Client: This site has a lysine that the antibody surrounds with glutamates and tyrosines. The target is a carboxypeptidase regulatory-like domain-containing protein from Planctomycetaceae, and the binder is an antibody Fv.

The target sequence is: MKSLLFITSVFLGLNLSGCGSEATGPERVIVTGSVTFDGKPVSQGEIWFIPAAGREAPQAGAIIKEGQYRVENKGGVPIGACQVKITAERPQEEVKIVSDGGPEEIPTTQYLPPRFNEKTELTTDIQSGSDPVRKDFDLKS

The starting design is: VH: QVQLQQWGAGLLKPSETLSLTCAVYGGSFSGYYWSWIRQPPGKGLEWIGEINDSGRTNYNPSLKSRVTMSVDTSKNQFSLKVSSVTAADTAVYFCARESNSFYYMDVWGKGTTVTVSS VL: QSVLTQPPSASGTPGQRVSISCSGSSSLIEFSYVWWYQQLPGTAPKLLIFNNNRRPSGVPDRFSGSKSGTSASLAISGLRSEDEADYYCAALRLNTESLVFGTGTKVTVL

Predicted complex (target, then binder):
Amino acid sequence: MKSLLFITSVFLGLNLSGCGSEATGPERVIVTGSVTFDGKPVSQGEIWFIPAAGREAPQAGAIIKEGQYRVENKGGVPIGACQVKITAERPQEEVKIVSDGGPEEIPTTQYLPPRFNEKTELTTDIQSGSDPVRKDFDLKS
Amino acid sequence: QVQLQQWGAGLLKPSETLSLTCAVYGGSFSGYYWSWIRQPPGKGLEWIGEINDSGRTNYNPSLKSRVTMSVDTSKNQFSLKVSSVTAADTAVYFCARESNSFYYMDVWGKGTTVTVSS
Amino acid sequence: QSVLTQPPSASGTPGQRVSISCSGSSSLIEFSYVWWYQQLPGTAPKLLIFNNNRRPSGVPDRFSGSKSGTSASLAISGLRSEDEADYYCAALRLNTESLVFGTGTKVTVL
């Protein structure tokens, strides 16, 4: 009884989730939105959607540019509960750039508190439905 | 038991176009990305790019201007072209299966040595 | 810095523990998955560790991966002569959606 039910569930779940020609991974949706910190758009940064503990799903992410982001790579963010990590960068004010033959990016300073990135407290739940899904982040110091 | 067989011309002159093909056996072609990676003699690995069964591509920015990938889904094959080759393109070229959801490569071809001569 | 830096070599005697570091930017390491590949002499690379610390079927449990901050590490416990190989870390560069391989580490078993 238990073995038969387990096998049936595994076959039905896996087979049905693979109906699309590209569906060997989890269902994904495109996610877009805005990011502000203390009311100001994050001019440059990164946003990552990381599956909540215990989920076996890929992370996804995008560059934040002028306070906006769009996660669309490989079809977007996997459906389900996520932690969110956000960084924001600004150019360092006193940088002496010596260009002598190597491509070097201007150094930046990450300015968001750790509770939005390495020690993130941000969570969200990505649901199927609209495509894209909108998620805005209004971060406060 | 997915296996990748790869082939193509191994000796080129400068300015010619490198052309390699990889065929997929023993598994599904759809549902994956398919990658090319190269390794110059005595050096490390360099990712060239990826393509899926719908023809969607993504290329290493340092090579993008010279790289074209294609698929032939009727034959379960994908191909790499690198135009205007120089000695710097001398390498072993590998094809690989890449996870559709992640970016790791779990099945690799055996490699094709490409030498760009004088 | 948009590269993944590894020590060029590491060595040990059979039975020892060897660790290989992989250092990069926050965007390459801290917020991304890290993958590890083993390349035995004269062969294609093989997936060794995926998603920071997961082992594919067939990879012995003496191989382990870890990540902290902007550094990832591959550890080989109980070193064996068959572990003599080149090891590469890899990660996604988000802004170009391109894969980056580390500089590579040659492990020698003494």

How do they fit together?

Consultant: All the structures and binding effects here are predictions, and none is measured. Numbering runs sequentially along each chain, without an antibody scheme. Your lysine is target Lys74, which forms salt bridges with heavy-chain Glu50 and Glu98 and lies against heavy-chain Tyr33 and Tyr103. The light-chain loops cover the strands around target Trp48.

Client: What does light-chain F31D, in CDR-L1, do?

Consultant: Predicted binding is far weaker. Phe31 rests against target Trp48, Lys85, Thr87 and Asn117, whereas the aspartate variant has no reliably modelled position on the target. A short, charged side chain probably cannot replace the ring's broad surface and is costly to strip of water. The start remains the working design.

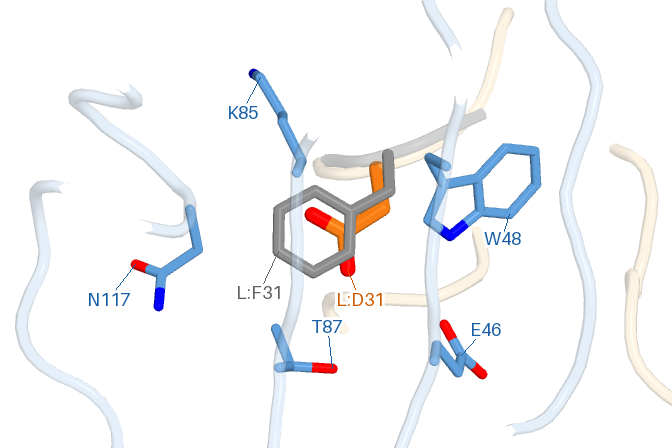
Light-chain F31D is laid onto the earlier pose near target Trp48, Lys85 and Thr87, with the old side chain gray, the new one orange and target residues blue. The close-ups each come from a single predicted structure, whose polar contacts are dashed; the text counts only contacts that most of the models share.

Client: And light-chain L94K, in CDR-L3?

Consultant: It scores far below the working design and is dropped. Leu94 fits against target Glu46, Trp48, Gly61 and Ala62. Lysine could in principle pair with that glutamate, but no convincing complex emerges. My inference is that this largely nonpolar patch takes a buried charge poorly.

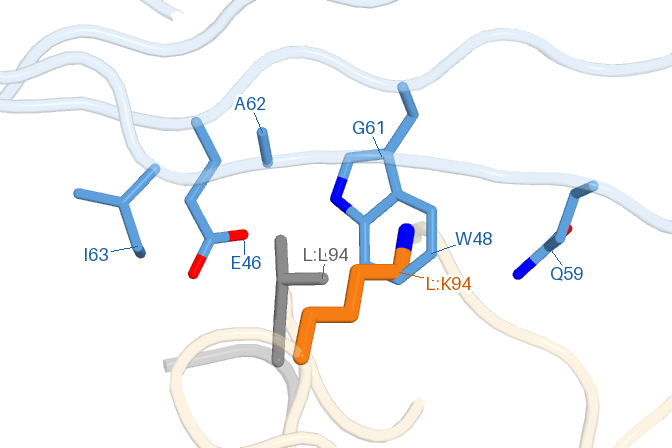
Light-chain L94K is overlaid on the earlier pose beside target Glu46, Trp48, Gly61 and Ala62.

Client: How about light-chain E97F, in the same loop?

Consultant: That substitution is predicted to be tolerated, with no clear gain. The antibody shifts on the target, but phenylalanine lies against target Asn73 just as glutamate does, so the negative charge seems dispensable.

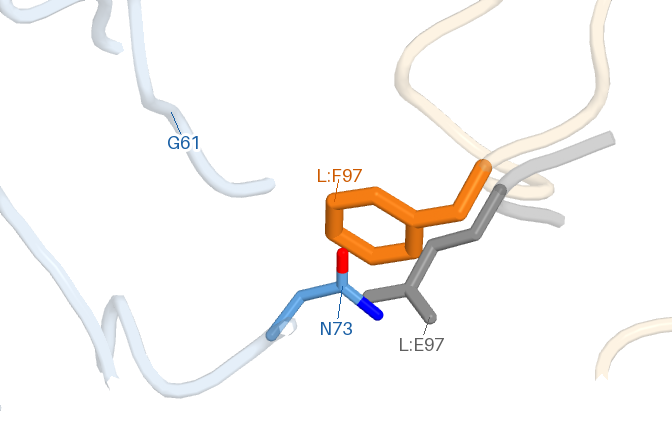
Light-chain E97F is shown with target Gly61 and Asn73.

Client: What about light-chain E97H?

Consultant: Computed binding stays about level. The pose again moves, and histidine keeps the contact with target Asn73 while adding a hydrogen bond to the backbone of target Gly61. That bond may merely replace one with water. The working design keeps Glu97.

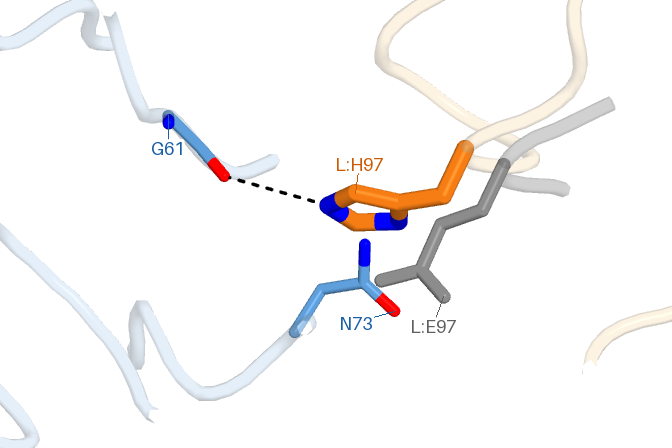
Light-chain E97H appears beside target Gly61 and Asn73.

Client: What happens with heavy-chain S101G, in CDR-H3?

Consultant: Computed binding goes up sharply, and this becomes the working design. Serine and glycine both hydrogen-bond to target Arg28 through their own backbone, while neighbouring heavy-chain Asn100 gains a hydrogen bond to the backbone of target Gly25. Glycine needs less room and allows backbone angles that are awkward for serine, so it may let the loop settle more comfortably.

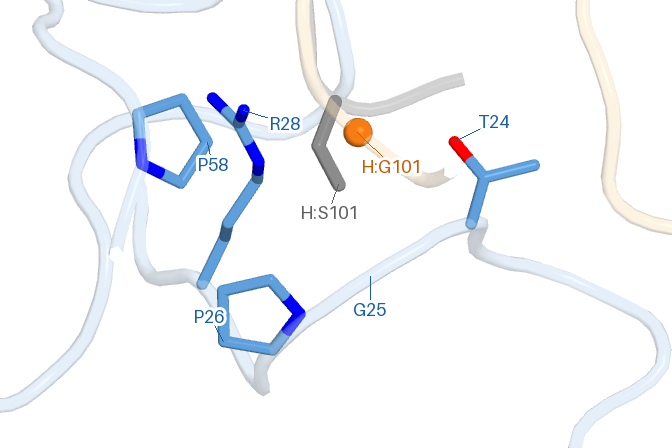
Heavy-chain S101G is shown near target Gly25, Pro26 and Arg28.

Client: With that glycine in place, what does light-chain E30S do in CDR-L1?

Consultant: Predicted binding is essentially unchanged, so Glu30 stays. The glutamate sits near another negative charge, target Glu118. Serine removes that pairing and makes a backbone hydrogen bond to target Lys85, while light-chain Ser26 bonds to target Glu118. However, heavy-chain Asn100 loses its bond to target Gly25. These changes may cancel, or each may matter little.

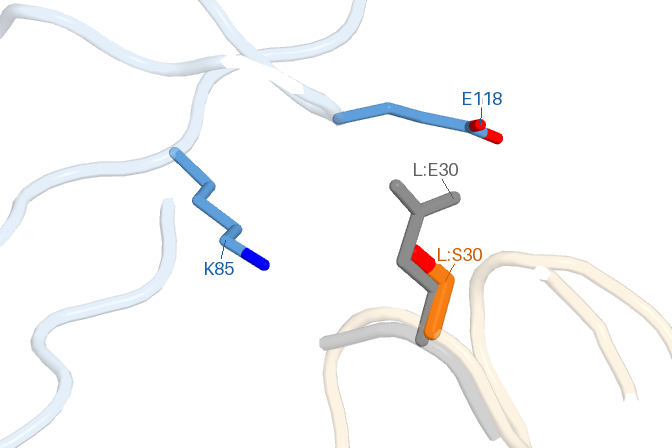
Light-chain E30S is drawn with target Lys85 and Glu118.

Client: And heavy-chain F102D, in CDR-H3?

Consultant: It is predicted to improve binding and joins S101G in the working design. Phenylalanine touches target Ala57 and Pro58, while aspartate touches only the proline. Elsewhere, heavy-chain Tyr32 comes against target Thr24, and the bond from heavy-chain Asn100 to target Gly25 disappears. A smaller, polar residue may help the loops seat themselves, but the contacts do not clearly explain the gain.

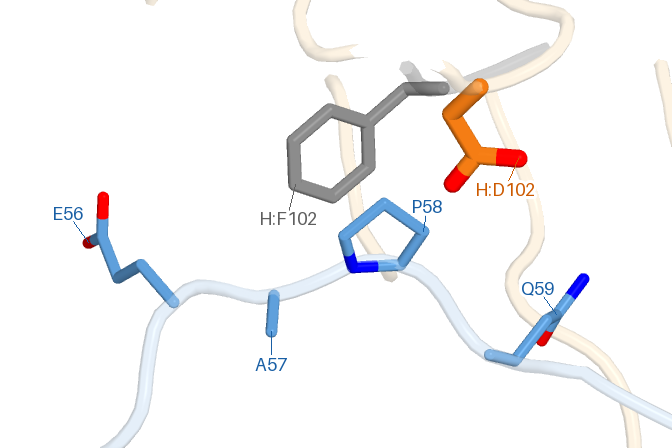
Heavy-chain F102D is shown alongside target Glu56, Ala57, Pro58 and Gln59.

Client: How does heavy-chain N100F fare in that loop?

Consultant: It scores below the working design. At this stage, Asn100 has a backbone-to-backbone hydrogen bond with target Ala23. Phenylalanine instead lies along target Ala23, Thr24 and Gly25, and heavy-chain Tyr32 trades its packing against target Thr24 for a bond to the backbone of target Glu22. The added surface apparently fails to repay that rearrangement.

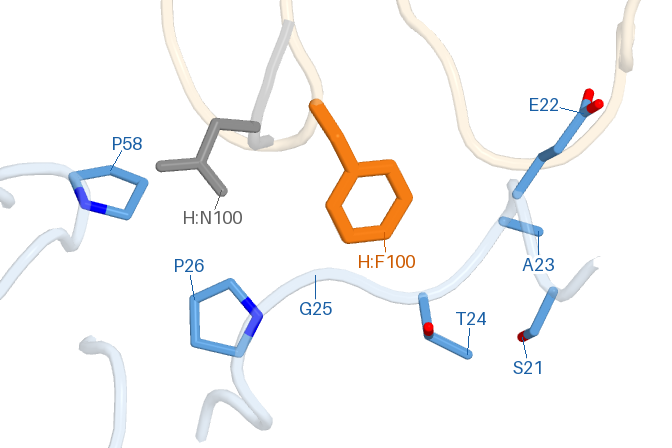
Heavy-chain N100F appears with the target stretch from Ser21 to Pro26.

Client: And a smaller residue there, heavy-chain N100S?

Consultant: Computed binding goes down too, so Asn100 stays. Serine touches target Thr24 and bonds to its backbone, but the link to target Ala23 is gone, and heavy-chain Tyr32 again leaves target Thr24. Both substitutions share these losses, which suggests that asparagine supports a particular local arrangement.

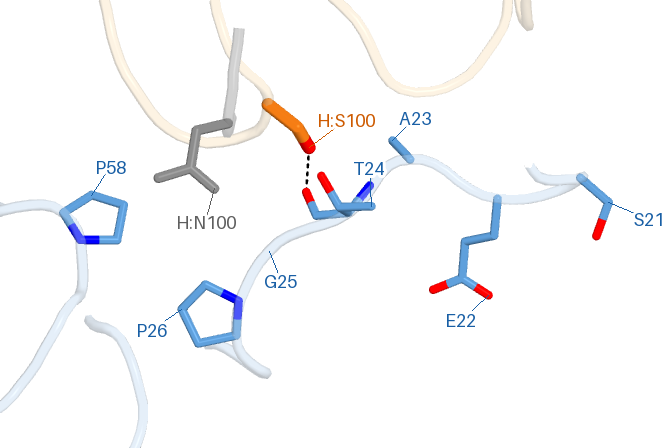
Heavy-chain N100S is drawn near target Ala23, Thr24 and Gly25.

Client: What does the trial of light-chain R54S, in CDR-L2, show?

Consultant: It scores about even with the working design and is not carried forward. Arginine leans on target Glu56 and forms a salt bridge with it, whereas serine has no lasting contact. The bridge seems to contribute little, as often happens when water competes for both charges.

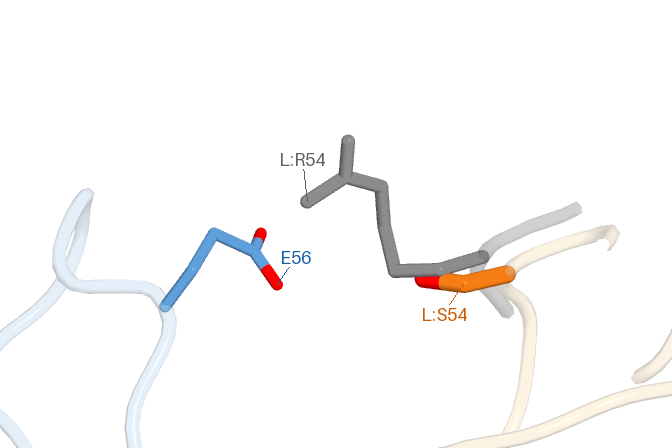
Light-chain R54S is shown with target Glu56.

Client: Back in CDR-L1, what about light-chain F31R?

Consultant: It is predicted to be tolerated, without an advantage, so Phe31 remains. Arginine keeps the ring's contacts with target Trp48 and Thr87 but gives up those with Lys85, Asn117 and Glu118. It adds a salt bridge to target Glu46 and a backbone hydrogen bond to target Gln59, while light-chain Tyr33 loses its own bond to that glutamine. Unlike aspartate, arginine is long and flat-ended, which probably lets it cover the tryptophan.

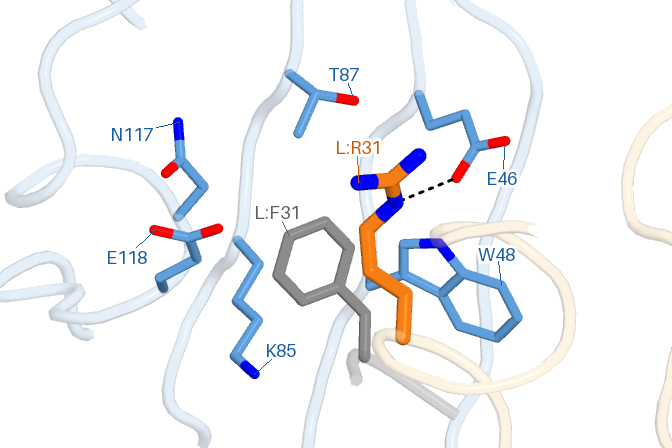
Light-chain F31R appears among target Glu46, Trp48, Lys85 and Thr87.

Client: And light-chain N95S, in CDR-L3?

Consultant: Computed binding hardly moves, and Asn95 is retained. Asparagine only grazes target Ile63, and serine just brushes that residue and target Glu46. The position seems too peripheral for this exchange to matter.

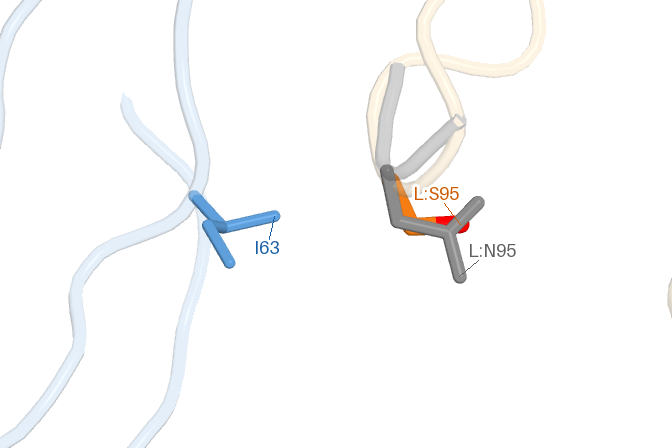
Light-chain N95S is drawn beside target Ile63.

Client: What does heavy-chain Y32L do in CDR-H1?

Consultant: Predicted binding is much the same, so Tyr32 stays. Leucine rests on target Ala23 and Thr24 as tyrosine does, suggesting that this contact needs no aromatic ring. Backbone hydrogen bonds appear from heavy-chain Gly101 to target Ala23 and from light-chain Phe31 to target Gln59, with no net benefit.

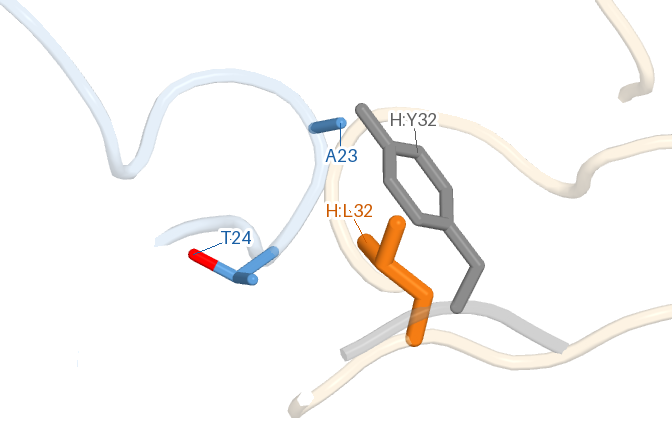
Heavy-chain Y32L is shown with target Ala23 and Thr24.

Client: And next to it, heavy-chain Y33R?

Consultant: That is predicted to be severely damaging and is set aside. Tyrosine lies against target Lys74. Arginine still touches the lysine but brings a positive charge beside it. The pose shifts and heavy-chain Tyr32 loses target Thr24, although light-chain Glu30 and Glu97 pick up contacts. Repulsion at the lysine is the likely cause.

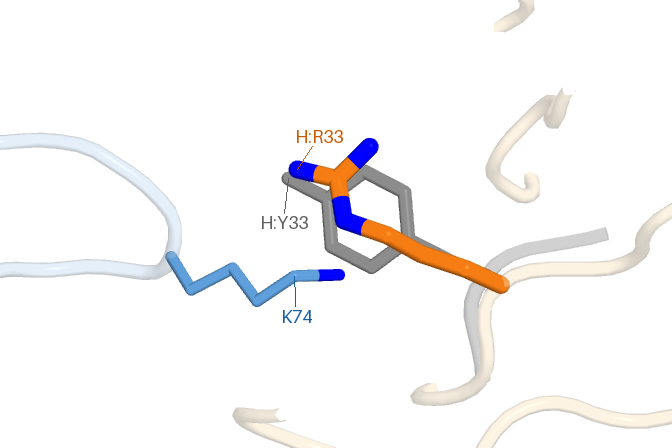
Heavy-chain Y33R is drawn next to target Lys74.

Client: Which design ranks highest overall?

Consultant: The one carrying heavy-chain S101G and F102D. Its predicted binding is far stronger than the start's, and its interface is modelled with confidence.

Its sequence is: VH: QVQLQQWGAGLLKPSETLSLTCAVYGGSFSGYYWSWIRQPPGKGLEWIGEINDSGRTNYNPSLKSRVTMSVDTSKNQFSLKVSSVTAADTAVYFCARESNGDYYMDVWGKGTTVTVSS VL: QSVLTQPPSASGTPGQRVSISCSGSSSLIEFSYVWWYQQLPGTAPKLLIFNNNRRPSGVPDRFSGSKSGTSASLAISGLRSEDEADYYCAALRLNTESLVFGTGTKVTVL

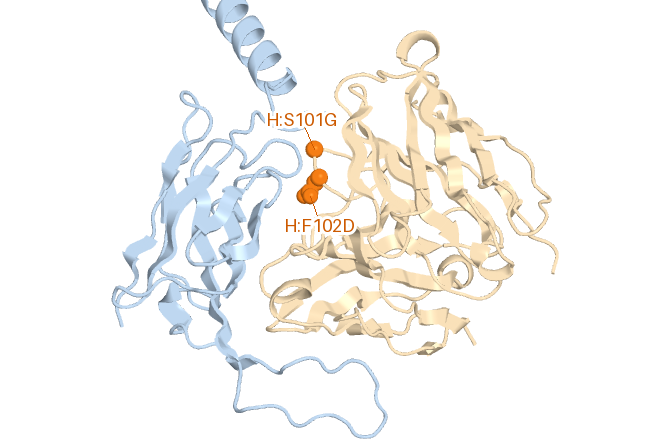
The whole final complex shows the target in pale blue and the binder in pale orange, with heavy-chain S101G and F102D as orange spheres.

Client: So what does this target want from a binder?

Consultant: The predictions favor an acidic and aromatic surround for target Lys74, with tyrosine at heavy-chain 33. Heavy-chain Glu50, Glu98 and Tyr103 complete it, though no trial tests them. Around target Trp48, they favor leucine at light-chain 94 and a large side chain, phenylalanine or arginine, at light-chain 31. In heavy-chain CDR-H3, they prefer Asn100, Gly101 and Asp102, with the glycine giving the largest gain.

They argue against a positive charge at heavy-chain 33, lysine at light-chain 94, aspartate at light-chain 31, and phenylalanine or serine at heavy-chain 100. Light-chain 30, 54, 95 and 97 and heavy-chain 32 accept the substitutions tried, and an extra hydrogen bond there need not strengthen predicted binding.